# Side-chain changes in a nanobody against the toxin RelE

The target was the addiction module toxin RelE from *Atribacter laminatus*.

Target sequence: MCYIIGEPLMKIVFFPSEIRPNSRKYVEDKLSNISKKYPKFISLFEEIIHNLGKDYGREQFKIYQKIETITNLGDGLWELRCPKQSKSAVLRVYFAFSNLENNKIVLLDCEVKTDRKAKTRNAKKRLIEYRRWEEEEI

Starting nanobody, numbered sequentially along the chain: EVQLQASGGGLVQPGGSLRLSCAASGITVSSYAMSWYRQAPGKQREVVATIFSGGNTNYQDSVEGRFTISRDMAKNTVYLQMNSLKPEDTAVYFCNAGRLWDRSLDYWGQGTQVTVSS

The predicted pose of the binder on its target:
């Protein structure tokens, strides 16, 4: 697992890449495609992840929750929304905290959309698979 | 192959200015989060300034207002303008390129020494 900055306080991993290294880089490929069309969204996402990886990352996470950049969706699933003043589109990244390592999150899915339909279904399915993998690692 | 060539360090009096340059090859600087780190003797390496792929910036509190990170897309180069330098800014400064979906490929430049003393 590479560090994002020197000694990161928050590790970021990707599903399914972490549990199946030879699989398609699903989330990474989606982020790469989004970066071509929405570079400002990706730039904001990078800044948020950077801040979460600093010494004050836990306090920064609480701030992001307060201003609704990060939202608890329940059942271990979380949503990160890149703050944009536009009413037409936002980047949504779905993630979960690792049960095995403190300060580790897995990115499960992402999208750029304005509505709420079906956006969490794949992330929920992937979280179930990730949790099963974690139980096998114990 | 990726290379980051850092330069522009030197000896300067307190209150002075320096401009560091990081010339990149093998990558396009606008596709990466580009950072300057520094490491003083006996201390851990710390991030000083970052310019993200979309152009937004972030600074360590102790340098905000005095340092400015920027980039020149035509020269594929990242700069750190350091004004109002203080003795506590003395360190080796390193250029870094990072990317979330390709984290095995963080790239580091050689360090350039900055010394601020009377």
């Amino acid at each position: 697992m590479c560090y994002i900055i020197g000694e990161p306080l928050m590790k970021i991993v990707f599903f399914p890449s972490e549990i199946r290294p030879n699989s398609r880089k699903y989330v990474e490929d989606k982020l790469s495609n989004i970066s071509k069309k929405y570079p400002k969204f990706i730039s904001l996402f990078e800044e948020i992840i950077h801040n979460l990886g600093k010494d004050y990352g836990r306090e920064q996470f609480k701030i992001y929750q307060k201003i609704e950049t990060i939202t608890n969706l329940g059942d271990g699933l979380w949503e990160l929304r890149c703050p944009k003043q536009s009413k037409s589109a936002v980047l949504r990244v779905y993630f979960a905290f690792s049960n095995l390592e403190n300060n580790k999150i897995v990115l499960l899915d992402c999208e750029v959309k304005t509505d709420r339909k079906a956006k969490t279904r794949n992330a929920k399915k992937r979280l179930i698979e990730y949790r099963r993998w974690e139980e096998e690692e114990i | 192959e990726v290379q980051l060539q850092a330069s522009g360090g030197g000896l300067v009096q307190p209150g002075g200015s320096l401009r560091l340059s990081c010339a990149a090859s093998g990558i396009t600087v606008s596709s990466y989060a580009m950072s300057w780190y520094r490491q003083a003797p006996g201390k851990q390496r710390e991030v000083v300034a970052t310019i993200f792929s979309g152009g937004n910036t972030n600074y360590q509190d102790s340098v905000e207002g005095r340092f400015t990170i920027s980039r020149d897309m035509a020269k594929n180069t990242v700069y750190l303008q350091m004004n109002s330098l203080k003795p506590e800014d003395t360190a080796v400064y390193f250029c870094n390129a990072g990317r979330l979906w390709d984290r095995s490929l963080d790239y580091w430049g050689q360090g350039t020494q900055v010394t601020v003393s009377s």

Nothing was measured experimentally; all structures and binding effects are computational predictions.

## Leu100Ile

Should the binder carry Leu100Ile, the prediction ran, its affinity would rise above that of the starting design. In CDR3, leucine had rested against target helix residues Phe45, Glu46 and Ile49, and isoleucine met the same partners. The contacts alone therefore did not explain the gain, although a side chain that branches closer to the backbone may have fitted this largely nonpolar patch better. The variant became the current lead.

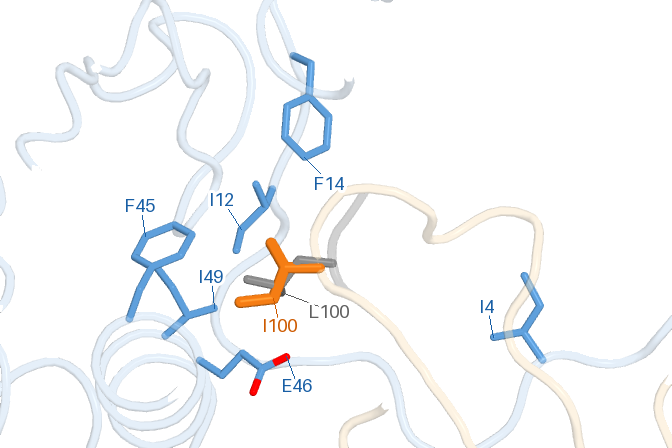
Leu100Ile, with the old side chain in gray, the new one in orange and target residues, including Phe45, Glu46 and Ile49, in blue. These views use one predicted model apiece and draw its polar contacts as dashes; the text goes by what most predictions agree on, which may be fewer bonds.

## Ser53Tyr + Asn56Gly + Asn58Lys

Incorporating Ser53Tyr + Asn56Gly + Asn58Lys was predicted to reduce affinity sharply. In the current lead, these CDR2 residues made hydrogen bonds to the target: Ser53 to Glu46, Asn56 to Ser43 and Glu47, and Asn58 to Asn51 and Lys54. The variant could not be placed reliably on the target and was discarded. Disruption of this polar network was a plausible cause, but no single change could be blamed.

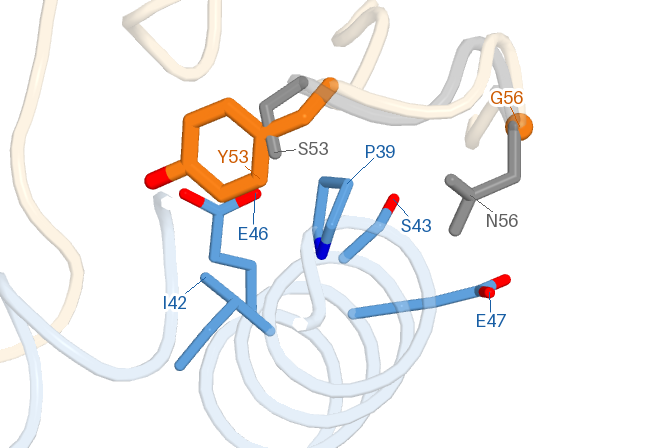
Ser53Tyr and Asn56Gly, laid onto the earlier design's pose, near target Ser43, Glu46 and Glu47.

## Phe52Tyr + Gly54Lys

In the Phe52Tyr + Gly54Lys variant, the modelled interaction was greatly weakened. In the current lead's CDR2, Phe52 lay against target Glu46, Glu47 and His50, while the Gly54 backbone hydrogen-bonded to target Ser43. No dependable complex emerged for the variant. The added hydroxyl may have been hard to accommodate, or the loop may have needed glycine's conformational freedom. Neither change was kept.

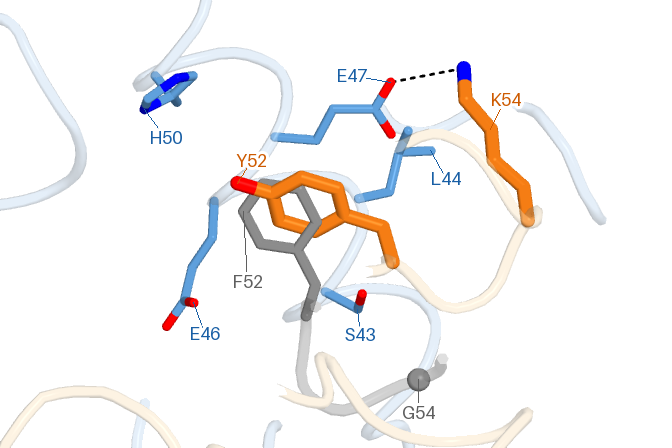
Phe52Tyr and Gly54Lys with target Ser43, Glu46, Glu47 and His50.

## Asn56Tyr + Asn58His + Tyr59Glu

If the binder carried Asn56Tyr + Asn58His + Tyr59Glu, its affinity was expected to fall steeply. The changes replaced both hydrogen-bonding asparagines of CDR2 along with Tyr59, whose backbone bonded to target Lys54. The variant's position on the target was uncertain, so its new contacts could not be read. Losing the asparagine bonds may have contributed, and the current lead stood.

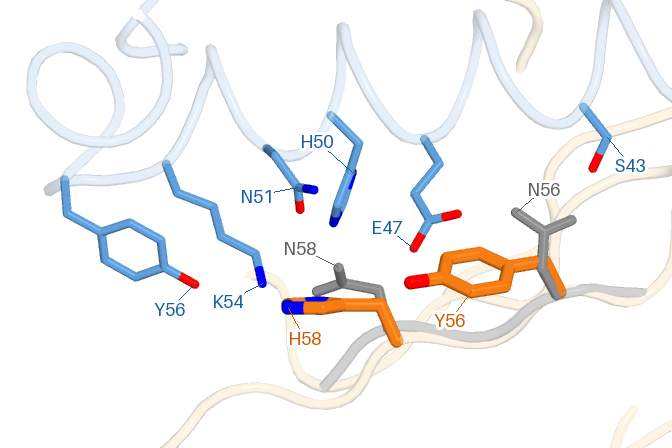
Asn56Tyr and Asn58His, laid onto the earlier design's pose, near target Ser43, Glu47, Asn51 and Lys54.

## Phe52Leu

Incorporating Phe52Leu was predicted to reduce affinity severely. This change alone removed the ring that lay against target Glu46, Glu47 and His50, and it left no well-defined binding arrangement. Since leucine is also hydrophobic, the result suggested that this helix surface called for the breadth and flatness of an aromatic ring. Phenylalanine was retained.

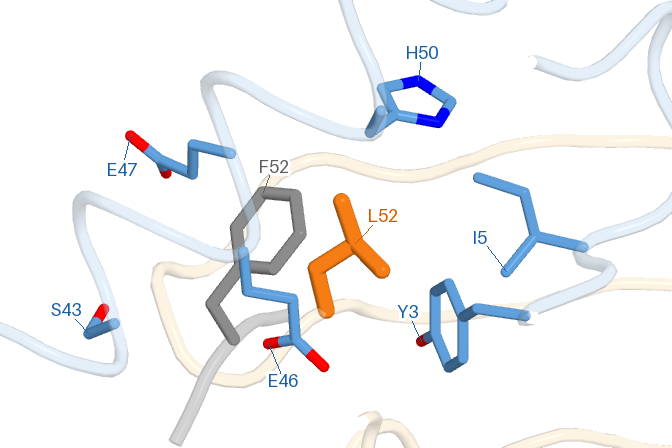
Phe52Leu beside target Glu46, Glu47 and His50.

## Gly98Phe + Leu105Asp + Asp106Asn

In the Gly98Phe + Leu105Asp + Asp106Asn variant, the computed interaction was strengthened. None of the original CDR3 residues at these positions had touched the target consistently. Now Phe98 settled against target Ile5, Asn106 grazed the same residue and Asp105 made no lasting contact, while binder Ile100 lost touch with target Ile49.

New hydrophobic contact with the target's N-terminal loop was a reasonable explanation, but the effects of the changes were not separated. All three were carried forward in the current lead.

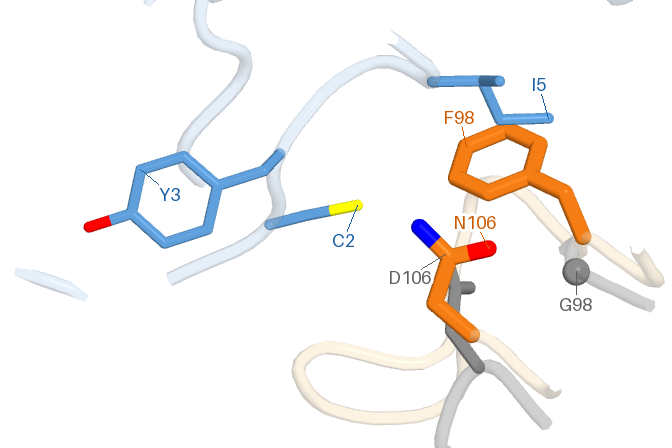
Gly98Phe and Asp106Asn near target Cys2, Tyr3 and Ile5.

## Asp102Ser

If the binder carried Asp102Ser, its affinity was expected to fall. Neither aspartate nor serine at this CDR3 position made a persistent target contact. Elsewhere, binder Ile100 regained target Ile49, and binder Arg103 no longer sat near the like charge of target Lys25. Both shifts looked favorable, so the contacts did not account for the loss. Aspartate stayed.

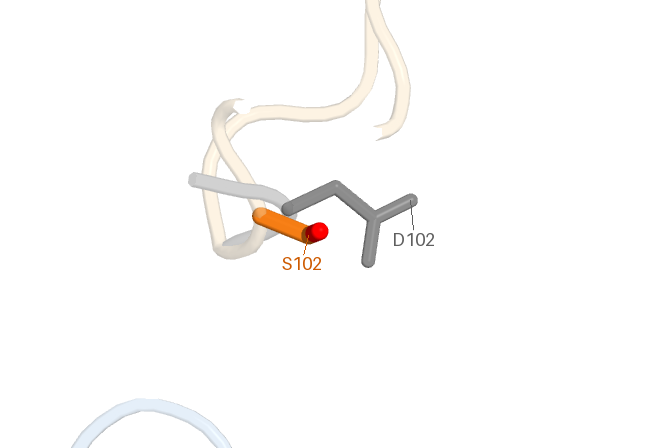
Asp102Ser, with no target residue close enough to be drawn.

## Asn58Trp + Ser104Glu

Incorporating Asn58Trp + Ser104Glu was predicted to boost affinity. In CDR2, Asn58 had touched target His50 and hydrogen-bonded to target Asn51 and Lys54. Tryptophan instead lay against target His50 and Lys54 and hydrogen-bonded to target Tyr56. An indole can cover a histidine ring and a lysine's hydrocarbon stem while still donating a hydrogen bond, which may have suited this site. Position 104 in CDR3 had no stable target contact before or after, though an indirect effect remained possible.

Elsewhere, binder Asn56 lost its bond to target Ser43 but nestled against Glu47, and binder Val47 parted from target His50. Binder Ile100 recovered target Ile49, and binder Arg103 was no longer close to target Lys25. Both changes entered the current lead.

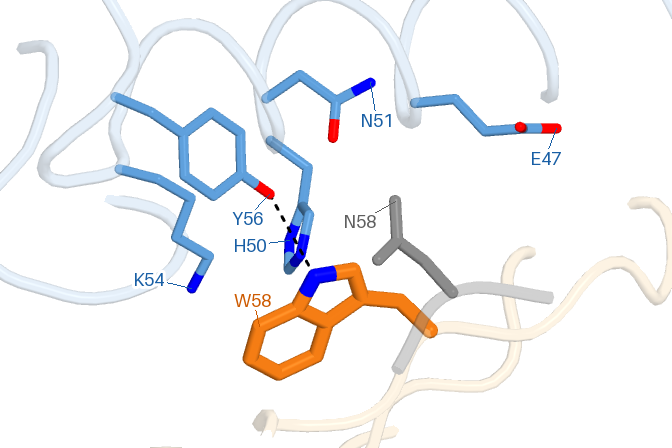
Asn58Trp among target His50, Asn51, Lys54 and Tyr56.

## Trp58Val

In the Trp58Val variant, the modelled interaction was greatly weakened. Valine touched target Glu47 and His50 but lost the contact with Lys54 and the hydrogen bond to Tyr56. Binder Asn56 traded its packing against target Glu47 for a renewed bond to Ser43. This isolated change showed that Trp58 mattered to the prediction, probably through its reach and hydrogen bonding, and tryptophan was kept.

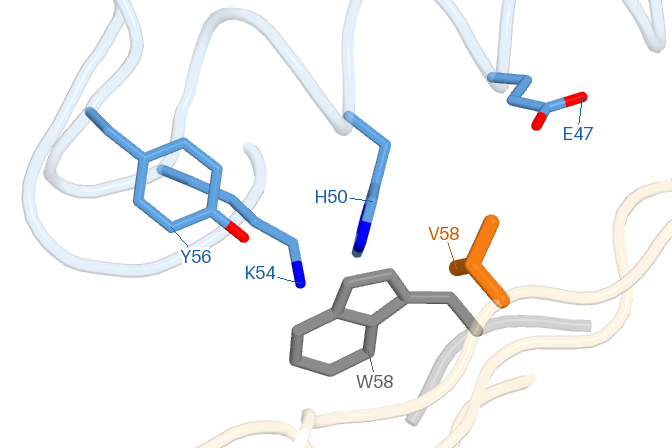
Trp58Val with target Glu47, His50, Lys54 and Tyr56.

## Ser53Arg + Arg103Trp

If the binder carried Ser53Arg + Arg103Trp, its affinity was expected to fall far below that of the current lead. Ser53 had bonded to target Glu46 through both backbone and side chain, and Arg103 had leaned on target Cys2 and Phe14. Arginine might seem a natural partner for glutamate, and tryptophan for phenylalanine, yet no credible complex formed. Either bulky replacement may have crowded its site, and both were dropped.

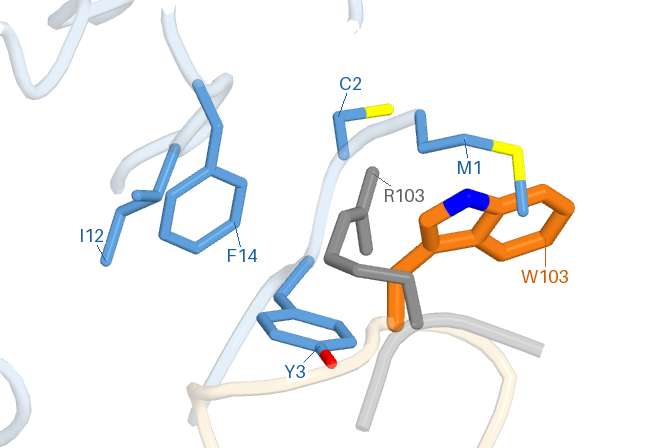
Arg103Trp, laid onto the earlier design's pose, near target Met1, Cys2 and Phe14.

## Ser53Thr + Trp101Phe + Arg103Lys

Incorporating Ser53Thr + Trp101Phe + Arg103Lys was predicted to reduce affinity greatly. In CDR3, Trp101 had spanned target Glu28, Leu31, Ser32, Ser35 and Ile42, whereas the smaller phenylalanine reached only the serines. Lys103 lost arginine's contacts with target Cys2 and Phe14. Thr53 pressed against target Glu46 and kept the side-chain hydrogen bond, but not the backbone one.

The binder also shifted: its Val47 met target Lys54, its Thr50 bonded to target His50, and its Asn56 stopped packing against target Glu47. Reduced CDR3 coverage probably contributed to the loss, though the changes could not be weighed separately. None was adopted.

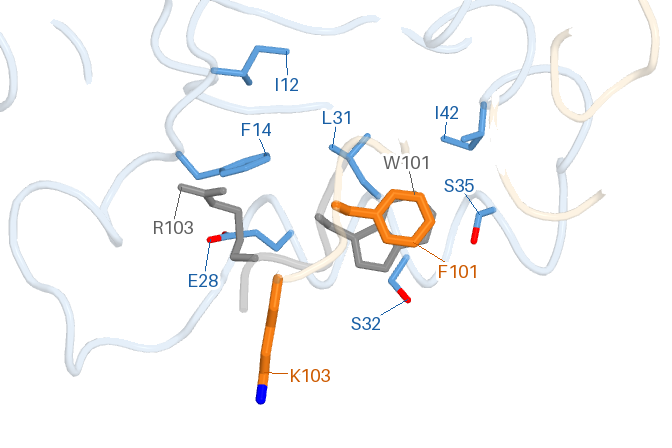
Trp101Phe and Arg103Lys with target Phe14, Glu28, Leu31, Ser32, Ser35 and Ile42.

## Ser53Thr

In the Ser53Thr variant, the computed interaction was weakened. Threonine preserved serine's hydrogen bonds to target Glu46 and added packing against it. However, binder Asn56 exchanged its packing against target Glu47 for a bond to Ser43, and binder Arg103 came near the positive charge of target Lys25. The extra methyl group may have nudged a closely fitted interface out of alignment. Serine remained in the current lead.

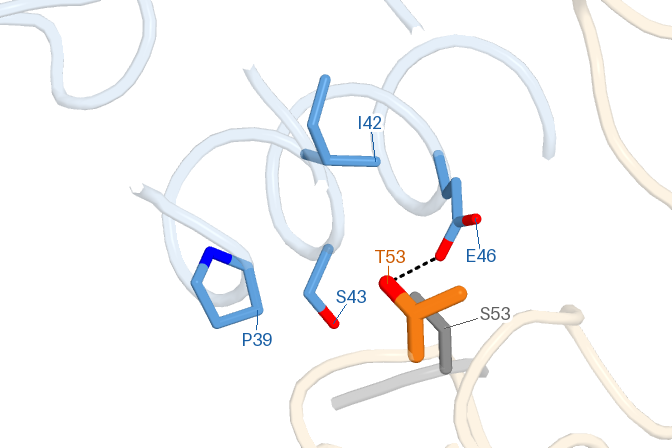
Ser53Thr near target Pro39, Ile42, Ser43 and Glu46.

## Arg99Gln + Ile100Phe + Arg103Lys

If the binder carried Arg99Gln + Ile100Phe + Arg103Lys, its affinity was expected to fall. Position 99 had no regular target partner in either form, and Phe100 met target Phe45, Glu46 and Ile49 just as isoleucine had. Lys103 gave up target Cys2 and Phe14 and only brushed Met1 and Lys25. Lysine had again failed to reproduce arginine's contacts, hinting that charge alone was insufficient, although the other changes could also have been responsible. The variant was set aside.

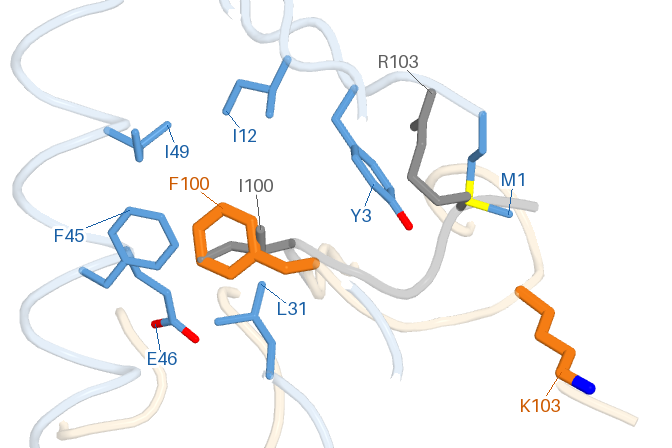
Ile100Phe and Arg103Lys with target Met1, Phe45, Glu46 and Ile49.

## Phe52Ala + Gly54Ala + Arg103His

Incorporating Phe52Ala + Gly54Ala + Arg103His was predicted to reduce affinity drastically. The changes removed the ring lying on the target helix, added a methyl group where the backbone bonded to target Ser43, and shortened the side chain reaching target Cys2 and Phe14. No trustworthy placement was found. Given the Phe52Leu result, loss of the ring might have been enough by itself. The current lead was unchanged.

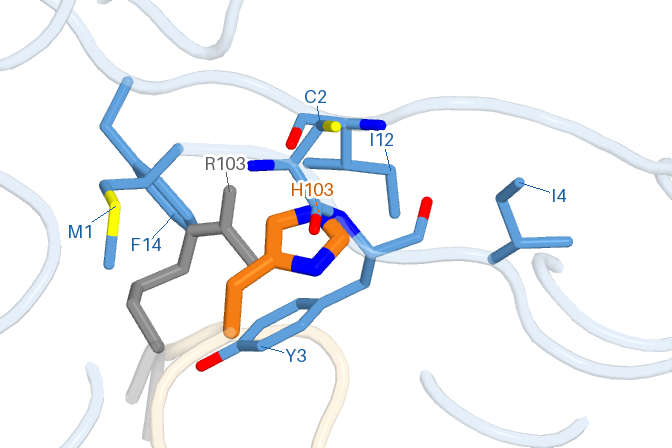
Arg103His, laid onto the earlier design's pose, near target Cys2, Ile12 and Phe14.

## Ser53Pro

In the Ser53Pro variant, the modelled interaction was severely weakened. Serine had engaged target Glu46 through backbone and side chain, whereas the proline variant had no reliable binding geometry. Proline lacks both a hydroxyl and a backbone amide hydrogen, so it probably forfeited those bonds and may also have distorted CDR2. The change was rejected.

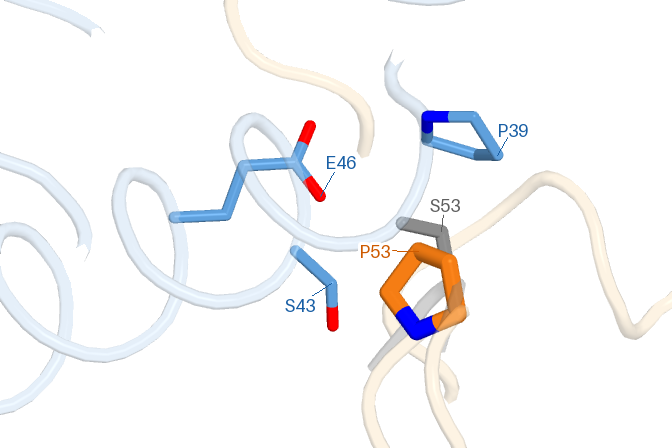
Ser53Pro beside target Pro39, Ser43 and Glu46.

## Phe52His + Asn56Thr

If the binder carried Phe52His + Asn56Thr, its affinity was expected to fall. His52 still lay against target Glu47 and His50 but lost Glu46, while Thr56 reproduced asparagine's bonding and packing with target Glu47. Binder Trp58 lost its bond to target Tyr56, and binder Ile100 lost target Ile49. The smaller, more polar ring may have been only a partial substitute for phenylalanine, though a cost from threonine could not be excluded. Neither change was kept.

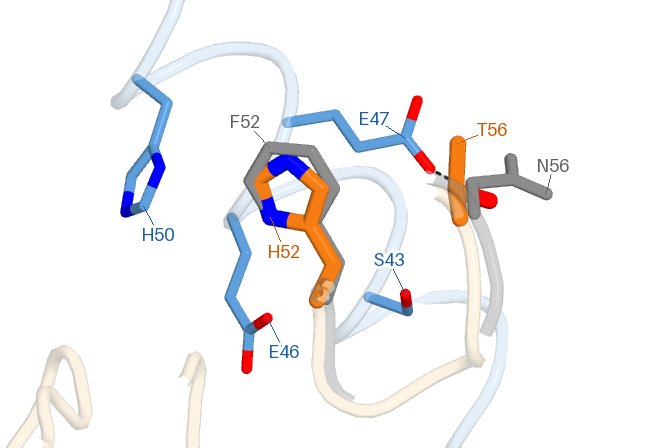
Phe52His and Asn56Thr with target Ser43, Glu46, Glu47 and His50.

## The final design

The best design overall carried Asn58Trp + Gly98Phe + Leu100Ile + Ser104Glu + Leu105Asp + Asp106Asn. It was predicted to bind far better than the starting nanobody, and its interface was modelled with confidence.

Final sequence: EVQLQASGGGLVQPGGSLRLSCAASGITVSSYAMSWYRQAPGKQREVVATIFSGGNTWYQDSVEGRFTISRDMAKNTVYLQMNSLKPEDTAVYFCNAFRIWDREDNYWGQGTQVTVSS

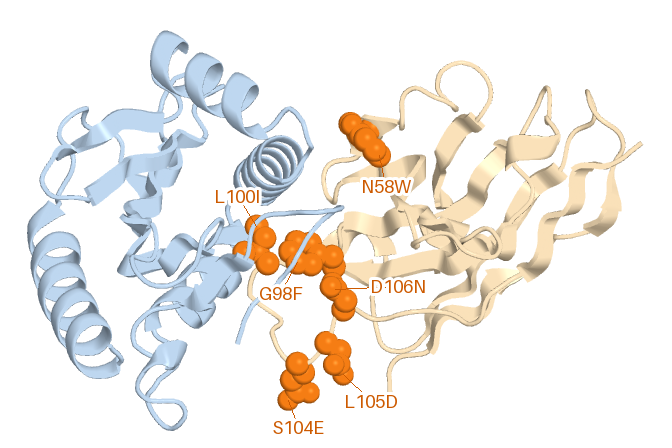
The whole final complex, with the target in pale blue, the binder in pale orange and the side chains that differ from the start as orange spheres.

## What RelE wants from a binder

Along target residues Ser43 to Tyr56, the predictions favored a CDR2 with aromatic residues flanking small hydrogen-bonding ones. Binder Phe52 covered target Glu46, Glu47 and His50, and binder Trp58 extended the interface to target Lys54 and Tyr56. Between them, binder Ser53, Gly54 and Asn56 bonded to target Glu46, Ser43 and Glu47, respectively.

In CDR3, the favored design relied on packing: a ring at position 98 against target Ile5, a branched isoleucine at 100 against target Phe45, Glu46 and Ile49, a broad tryptophan at 101 across the helical surface around target Leu31 and Ile42, and a long arginine at 103 against target Cys2 and Phe14. Support for positions 98, 101 and 103, as for 54 and 56, came only from combined changes.

The predictions argued against replacing the binder's rings at 52 and 58 with smaller aliphatic side chains, putting threonine or proline at 53, or exchanging Asp102 for serine, even though that residue had no steady contact with the target.